# Side-chain replacements in a nanobody against a Comamonas DUF3297 protein

The target was a DUF3297 family protein from Comamonas, or possibly one domain of it, and the binder was a 126-residue nanobody (VHH).

Target sequence: MTQPTERPALPDHLSIDPRSPHFVAAVFEHDVGIRFNGQERQDVEEYCVSEGWVKVPAGKTLDRKGRPLLMKLKGTVEAYYR

Starting nanobody: QVQLVESGGGSVQAGGSLRLSCAASGNTIIIAIMGWFRQAPGKEREGVAALNTKSGSTYYADSVKGRFTVSLDNAKNTVYLQMNSLKPEDTALYYCAAALAFRSPDQLSPSSYRYWGQGTQVTVSA

This is the structural model for those sequences.
Amino acid sequence: MTQPTERPALPDHLSIDPRSPHFVAAVFEHDVGIRFNGQERQDVEEYCVSEGWVKVPAGKTLDRKGRPLLMKLKGTVEAYYR
Amino acid sequence: QVQLVESGGGSVQAGGSLRLSCAASGNTIIIAIMGWFRQAPGKEREGVAALNTKSGSTYYADSVKGRFTVSLDNAKNTVYLQMNSLKPEDTALYYCAAALAFRSPDQLSPSSYRYWGQGTQVTVSA
């Protein structure tokens, strides 16, 4: 097989937060894109395809641990490797 | 958390060269794009160059194409900006920035970047 097997199947639920149970380091070795309602988003922090949502920063406000406050947007989610 | 530390700024005569460095530390696996930005007094911060750390693709502002080169040393988590043929209009505070996973690869917009360095001054004399 000549296709790279090191790219794991993209999870249904994925977070960029390394403390999240939905963080998968092997996925982030690659360039991952997210479309939401058919359009590329550049602010996604977490997604779930089956439940149909993304979490994005709710502005520039940070919590006490330096993380942005997140809001959940419901819609059609597609994750892909670029 | 990701921390970014720039170095290599200084003063040079027009036509000279400088090489800026930006060392990234912390949770670096989630960095998708490393960018260089600059801000001159009284002006807005503008994108200079960027590099997709996963694909190696590079992006340049028109004003620096052919003069500046962005590159990456993955082993050191360090991005460089080689600045040649410097002009007085390149005088600015230069910032390193990191954009996280899921971001588009062609990013010279400051709003796409989460983590920022403190900046390093570049001054080019006529």
């Amino acid at each position: 097989m000549t296709q790279p097997t090191e790219r794991p199947a993209l999870p249904d639920h994925l977070s960029i937060d390394p403390r999240s149970p939905h963080f998968v380091a092997a996925v982030f070795e690659h360039d991952v894109g997210i479309r939401f309602n058919g359009q590329e988003r550049q602010d996604v922090e977490e997604y779930c395809v089956s439940e149909g949502w993304v979490k994005v920063p709710a502005g520039k406000t940070l919590d006490r641990k330096g993380r942005p406050l997140l809001m959940k947007l419901k819609g059609t989610v597609e994750a892909y490797y670029r | 958390q990701v921390q970014l530390v720039e170095s290599g700024g200084g003063s040079v005569q027009a036509g000279g060269s400088l090489r800026l460095s930006c060392a990234a530390s912390g949770n670096t696996i989630i960095i998708a794009i490393m960018g260089w930005f600059r801000q001159a007094p009284g002006k807005e911060r503008e994108g200079v160059a960027a590099l997709n750390t996963k694909s190696g693709s590079t992006y340049y502002a028109d004003s620096v194409k052919g003069r500046f080169t962005v590159s990456l040393d993955n082993a050191k988590n360090t991005v460089y900006l080689q600045m040649n043929s410097l002009k007085p209009e390149d005088t600015a505070l230069y910032y390193c920035a990191a954009a996280l996973a899921f971001r588009s690869p062609d990013q010279l917009s400051p709003s796409s970047y989460r983590y920022w360095g403190q900046g390093t001054q570049v001054t080019v004399s006529a």

Numbering runs sequentially along each chain and follows no antibody scheme. Every structure and outcome here was computed, and none was measured at the bench.

The site included a hydrophobic patch formed by target L14, I16, F28, V32, I34, V44 and Y47. Target P18, F23 and the stretch from E29 to D31 faced CDR1 and CDR2, while target Q42, E45 and P68 faced CDR3. Each variant was built on the baseline, meaning the best design up to that point, and compared with it.

## CDR1 and the flanks of CDR3

The first variant replaced I with Y at position 29 of the binder, in CDR1, where the isoleucine rested against target F28 and E29. After this replacement, the binder was predicted to bind much more loosely. No reliable pose emerged, so there were no new contacts to read. The position may need a compact hydrophobic shape that a long, flat phenol cannot supply.

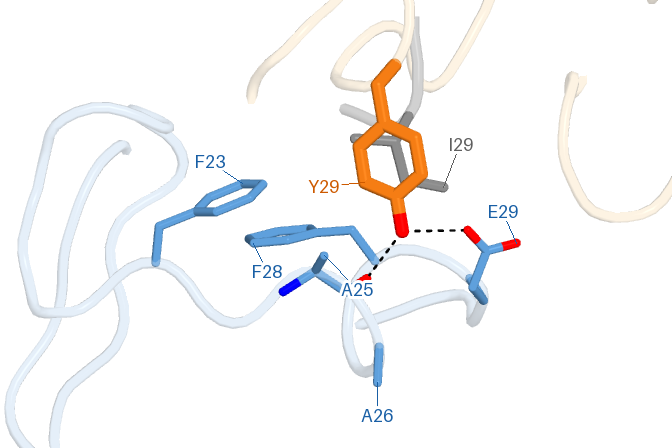
I to Y at binder position 29 near target F23, A25, F28 and E29, with the old side chain gray, the new one orange and target residues blue. Here and below, any dashes link polar atoms that lie close in one sampled model; only those that persist from model to model count as bonds in the text.

Next door, I to R at position 30 replaced a side chain that lay against target F23. Predicted recognition of the target was about equal to the baseline's. The arginine still touched F23, reached target I16 and P18, and hydrogen-bonded to the I16 backbone. Its aliphatic stem probably stood in for isoleucine, but the extra contacts brought no clear gain, and I30 stayed.

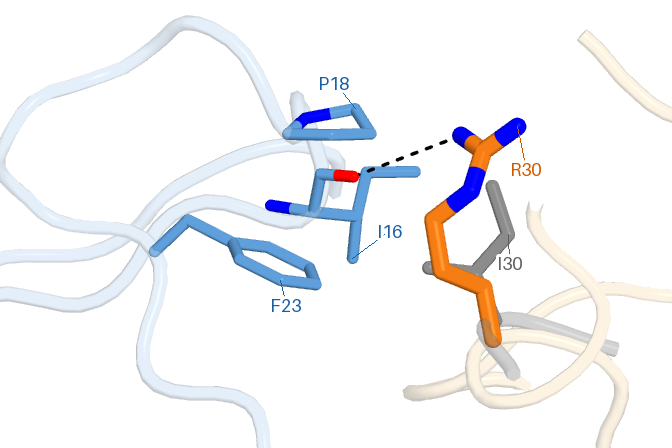
I to R at binder position 30, with target I16, P18 and F23.

In CDR3, S to E at position 112 changed a residue that only grazed target Q42. Modelled binding was on par with the baseline. The glutamate also just brushed Q42, suggesting that this peripheral spot had room for a charge but offered it no firm partner. The serine was retained.

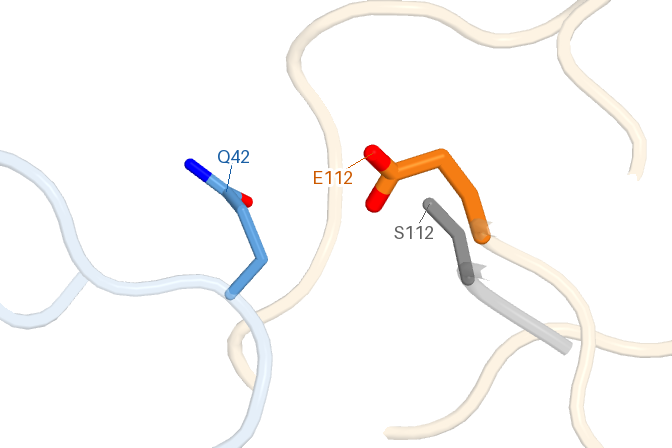
S to E at binder position 112, beside target Q42.

R to T at position 114 replaced a CDR3 arginine that formed a salt bridge with target E45 and leaned on target P68. The prediction was for far worse binding, and the complex had no dependable pose. Short, neutral threonine probably lacked both the reach and the charged head needed to engage E45.

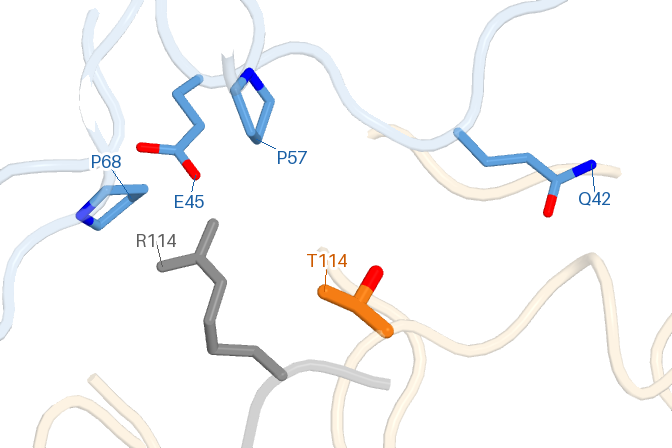
R to T at binder position 114, with target Q42, E45, P57 and P68.

Back in CDR1, I to T at position 29 again changed the contact with target F28 and E29. Its computed effect was to weaken binding greatly, leaving no trustworthy arrangement of the two chains. Threonine is branched like isoleucine but smaller and more polar. Taken with tyrosine, it suggested that both size and hydrophobicity mattered here.

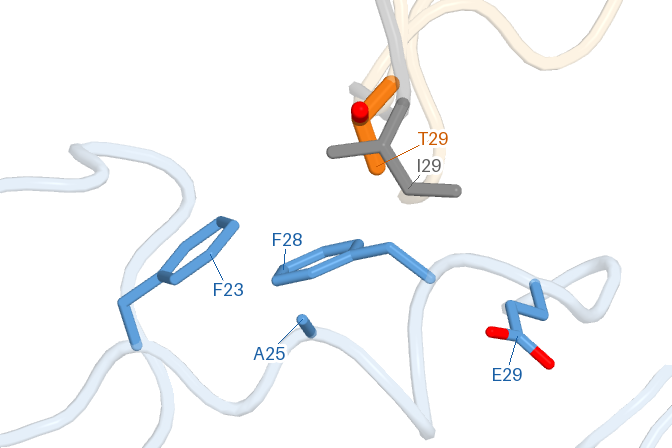
T in place of I at binder position 29, with target F23, A25, F28 and E29.

D to E at position 106 lengthened a CDR3 side chain that had no persistent contact with the target. Predicted binding improved, and this variant became the baseline. The glutamate made no persistent contact either, so the contacts did not explain the gain. An extra methylene with the same charge might have changed the loop's preferred shape.

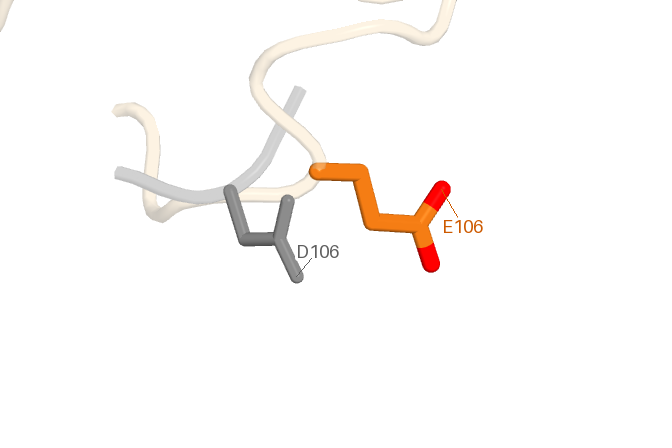
D to E at binder position 106, with no target residue near enough to be drawn.

## CDR2 and the middle of CDR3

With E106 in place, N to G at position 52 removed a CDR2 side chain that hydrogen-bonded to target D31. The resulting binder was expected to bind far less tightly. Glycine made no lasting contact, and the surroundings shifted. Binder K54 lost its packing on D31, I30 left target F23, and the F102 backbone lost a hydrogen bond to target R82.

New contacts linked binder N27 to the target I16 backbone, I29 to target A25, and R103 to D31 through a salt bridge. These apparently could not offset the lost asparagine bond and, perhaps, a more flexible CDR2.

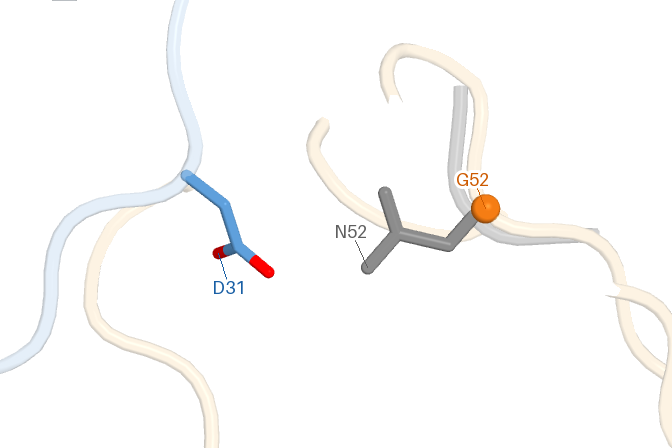
N to G at binder position 52, beside target D31.

F to R at position 102 changed the CDR3 residue that sat among target L14, I16, F28, V32, I34, V44 and Y47, with its backbone bonded to target R82. Predicted recognition was much poorer than the baseline's, and no convincing pose was found. This hydrophobic pocket seemed fitted to a phenyl ring, and burying a charge in it would be costly.

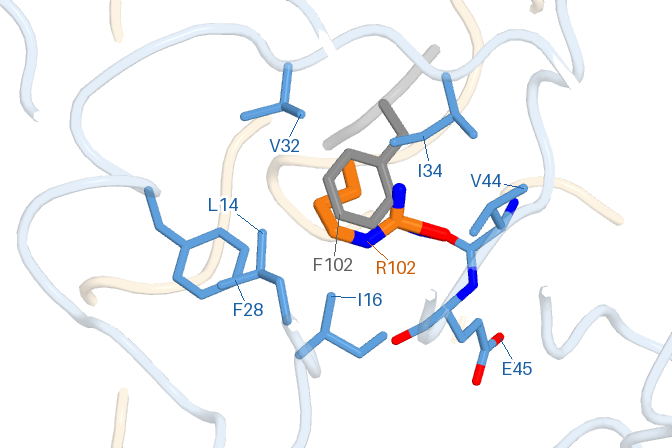
F to R at binder position 102, among target L14, I16, F28, V32, I34, V44 and E45.

In CDR2, K to Y at position 54 replaced a lysine that hydrogen-bonded to the target F28 backbone and lay along target H30 and D31. Modelled binding was far worse than the baseline's. The tyrosine packed against target E29, H30 and D31 but lacked the backbone bond. Binder S104 gained contact with target Q42, while I29 lost target E29 and F102 lost its bond to target R82. Ring packing seemed a poor substitute for a well-placed amino group.

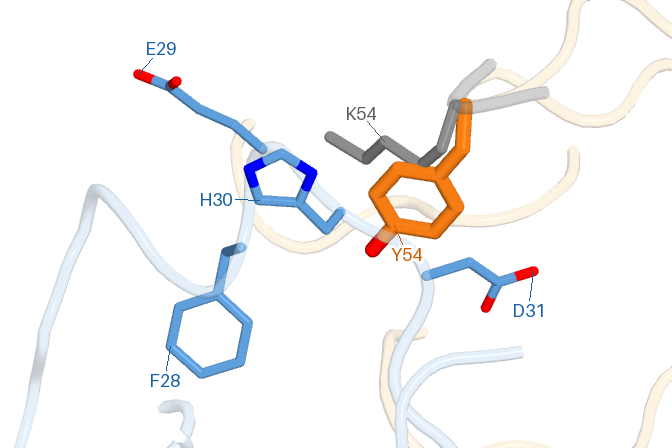
K to Y at binder position 54, with target F28, E29, H30 and D31.

K to R at position 54 kept the positive charge of the lysine that met target F28, H30 and D31. The forecast was for much weaker binding, with no credible pose. Charge alone was apparently not enough, and the broad guanidinium group may not have fitted where lysine's small tip reached the backbone.

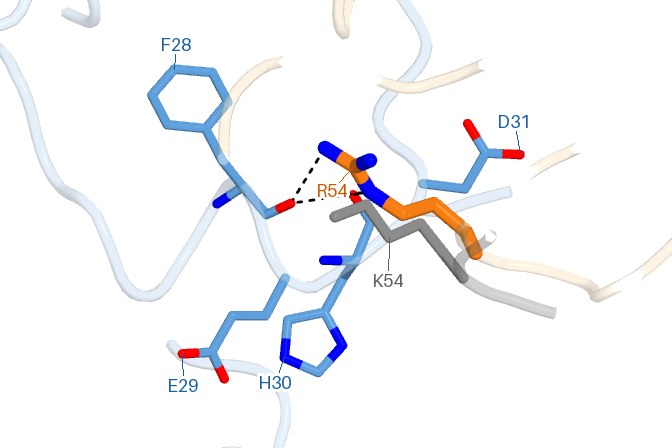
K to R at binder position 54, near target F28, E29, H30 and D31.

F to W at position 102 enlarged the ring lodged in the target's hydrophobic pocket. The predicted effect was a severe weakening of binding, and the binder could not be placed with confidence. Tryptophan is aromatic and largely nonpolar, so the result suggested that the pocket selected for size and shape as well as hydrophobicity.

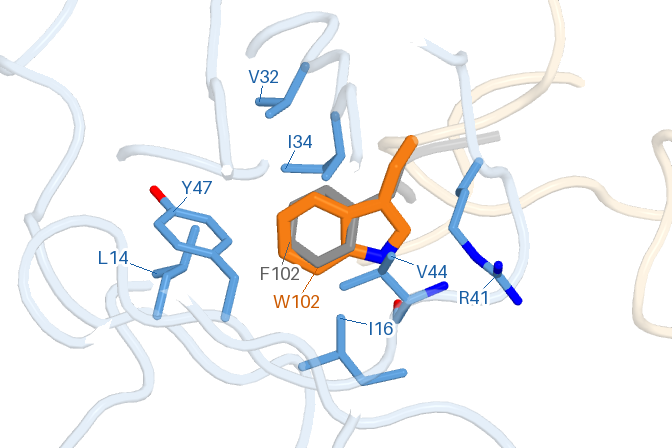
F to W at binder position 102, among target L14, I16, V32, I34, R41, V44 and Y47.

## The contacts around target E45 and D31

R to M at position 114 put a long, neutral chain in place of the arginine that engaged target E45 and P68. Computed binding deteriorated sharply, and no reliable pose remained. Methionine offered much of arginine's length, but its inability to form a salt bridge was a likely handicap.

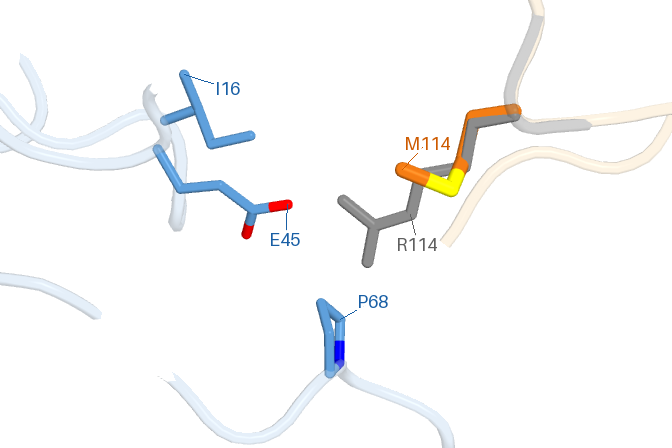
R to M at binder position 114, with target I16, E45 and P68.

R to K at position 114 offered a different positive group to the same target residues, E45 and P68. This binder was predicted to hold the target much more loosely. Lysine kept the E45 salt bridge but lost P68. Binder I30 gained contact with target F28, whereas R103 lost its own E45 salt bridge, its packing on target D43 and its bond to the target V44 backbone. Together, the replacements at 114 suggested that arginine's shape and hydrogen-bonding geometry counted along with its charge.

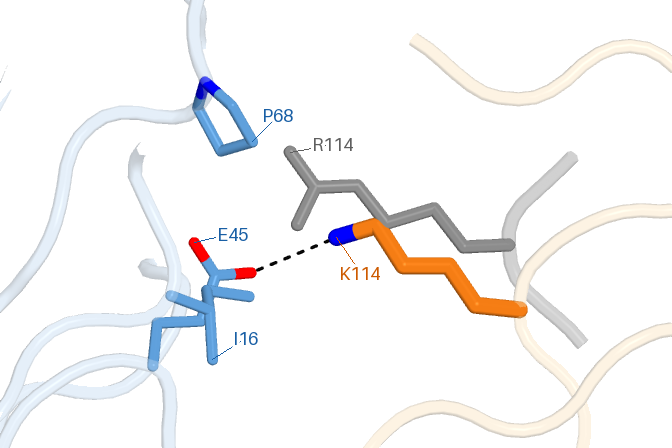
K in place of R at binder position 114, near target I16, E45 and P68.

K to L at position 54 substituted a hydrocarbon for the lysine that bonded to the target F28 backbone and touched H30 and D31. Predicted recognition fell far below the baseline's, with no dependable pose. Leucine cannot donate a side-chain hydrogen bond. Like tyrosine and arginine, it probably failed to reproduce lysine's slender reach and charged tip.

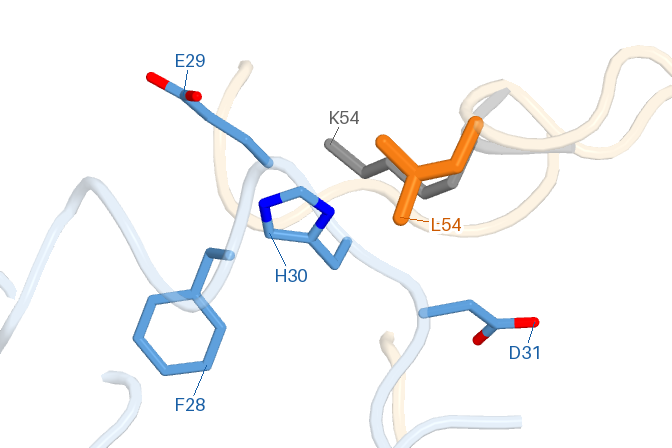
K to L at binder position 54, laid onto the earlier design's pose, with target F28, E29, H30 and D31.

## CDR1 and its base

I to E at position 33 introduced a charge at a CDR1 residue with no persistent target contact. Modelled binding was better than the baseline's, and the variant, which also carried E106, became the new baseline. E33 made no persistent contact itself. Binder N27 gained a bond to the target I16 backbone, I30 moved from target F23 to F28, and R103 formed a salt bridge with target D31. Binder L100 lost target I16, and F102 lost its bond to target R82.

The benefit was probably indirect, through the seating of the loops. Several of the same shifts had accompanied glycine at 52, however, so they could not explain it alone.

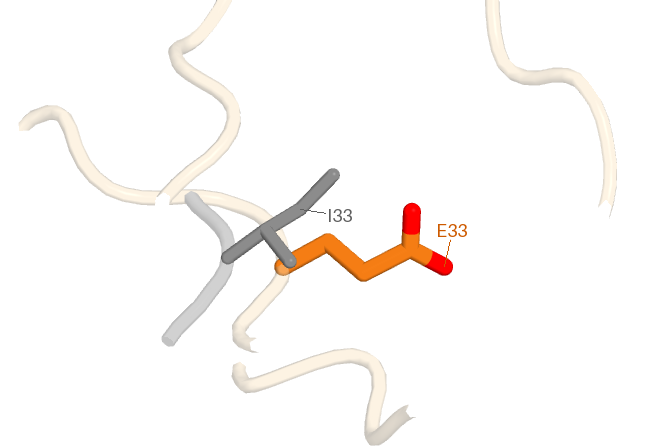
I to E at binder position 33, with no target residue close enough to be shown.

I to S at position 29 shortened a side chain that now rested on target F23, A25 and F28. Predicted binding was far worse, and no convincing pose was found. Small, polar serine presumably could not cover this nonpolar surface, in keeping with the need for hydrophobic fit suggested by threonine and tyrosine.

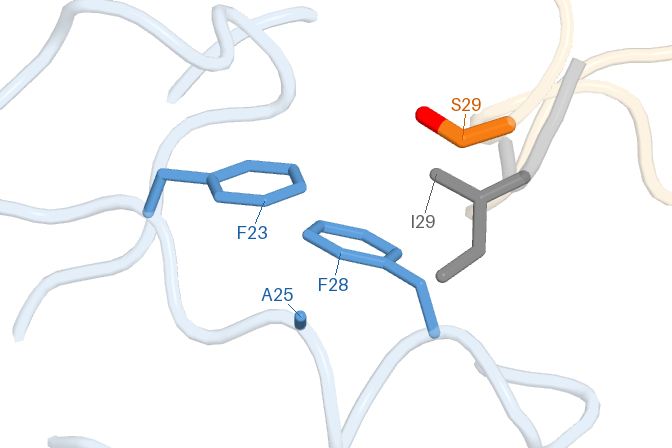
I to S at binder position 29, with target F23, A25 and F28.

## What the target wants

The best design overall carried two replacements, D to E at position 106 and I to E at position 33. It had a confidently modelled interface and was predicted to bind far better than the starting nanobody.

Final nanobody: QVQLVESGGGSVQAGGSLRLSCAASGNTIIIAEMGWFRQAPGKEREGVAALNTKSGSTYYADSVKGRFTVSLDNAKNTVYLQMNSLKPEDTALYYCAAALAFRSPEQLSPSSYRYWGQGTQVTVSA

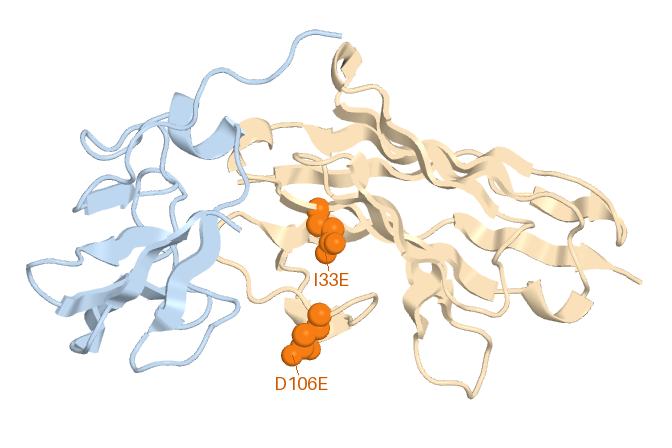
The whole final complex, with the target pale blue, the binder pale orange and the side chains that differ from the start as orange spheres.

The predictions favored two hydrophobic anchors on the binder: phenylalanine at 102, in the pocket lined by target L14, I16, F28, V32, I34, V44 and Y47, and isoleucine at 29, against target F23, A25 and F28. Around these, they favored asparagine at 52 to bond with target D31, lysine at 54 to reach the target F28 backbone, and arginine at 114 to pair with target E45. Binder R103 and S104 added polar contacts in the final model but were never varied.

The predictions argued against bulkier, charged or polar substitutes at the anchors, and against glycine at 52. Even exchanging lysine and arginine at 54 or 114 was costly. Binder positions 30 and 112 each tolerated the charged residue tried there. Both predicted gains came from glutamates without persistent target contacts, so the calculations favored preserving the main contact residues and exploring the loop positions around them.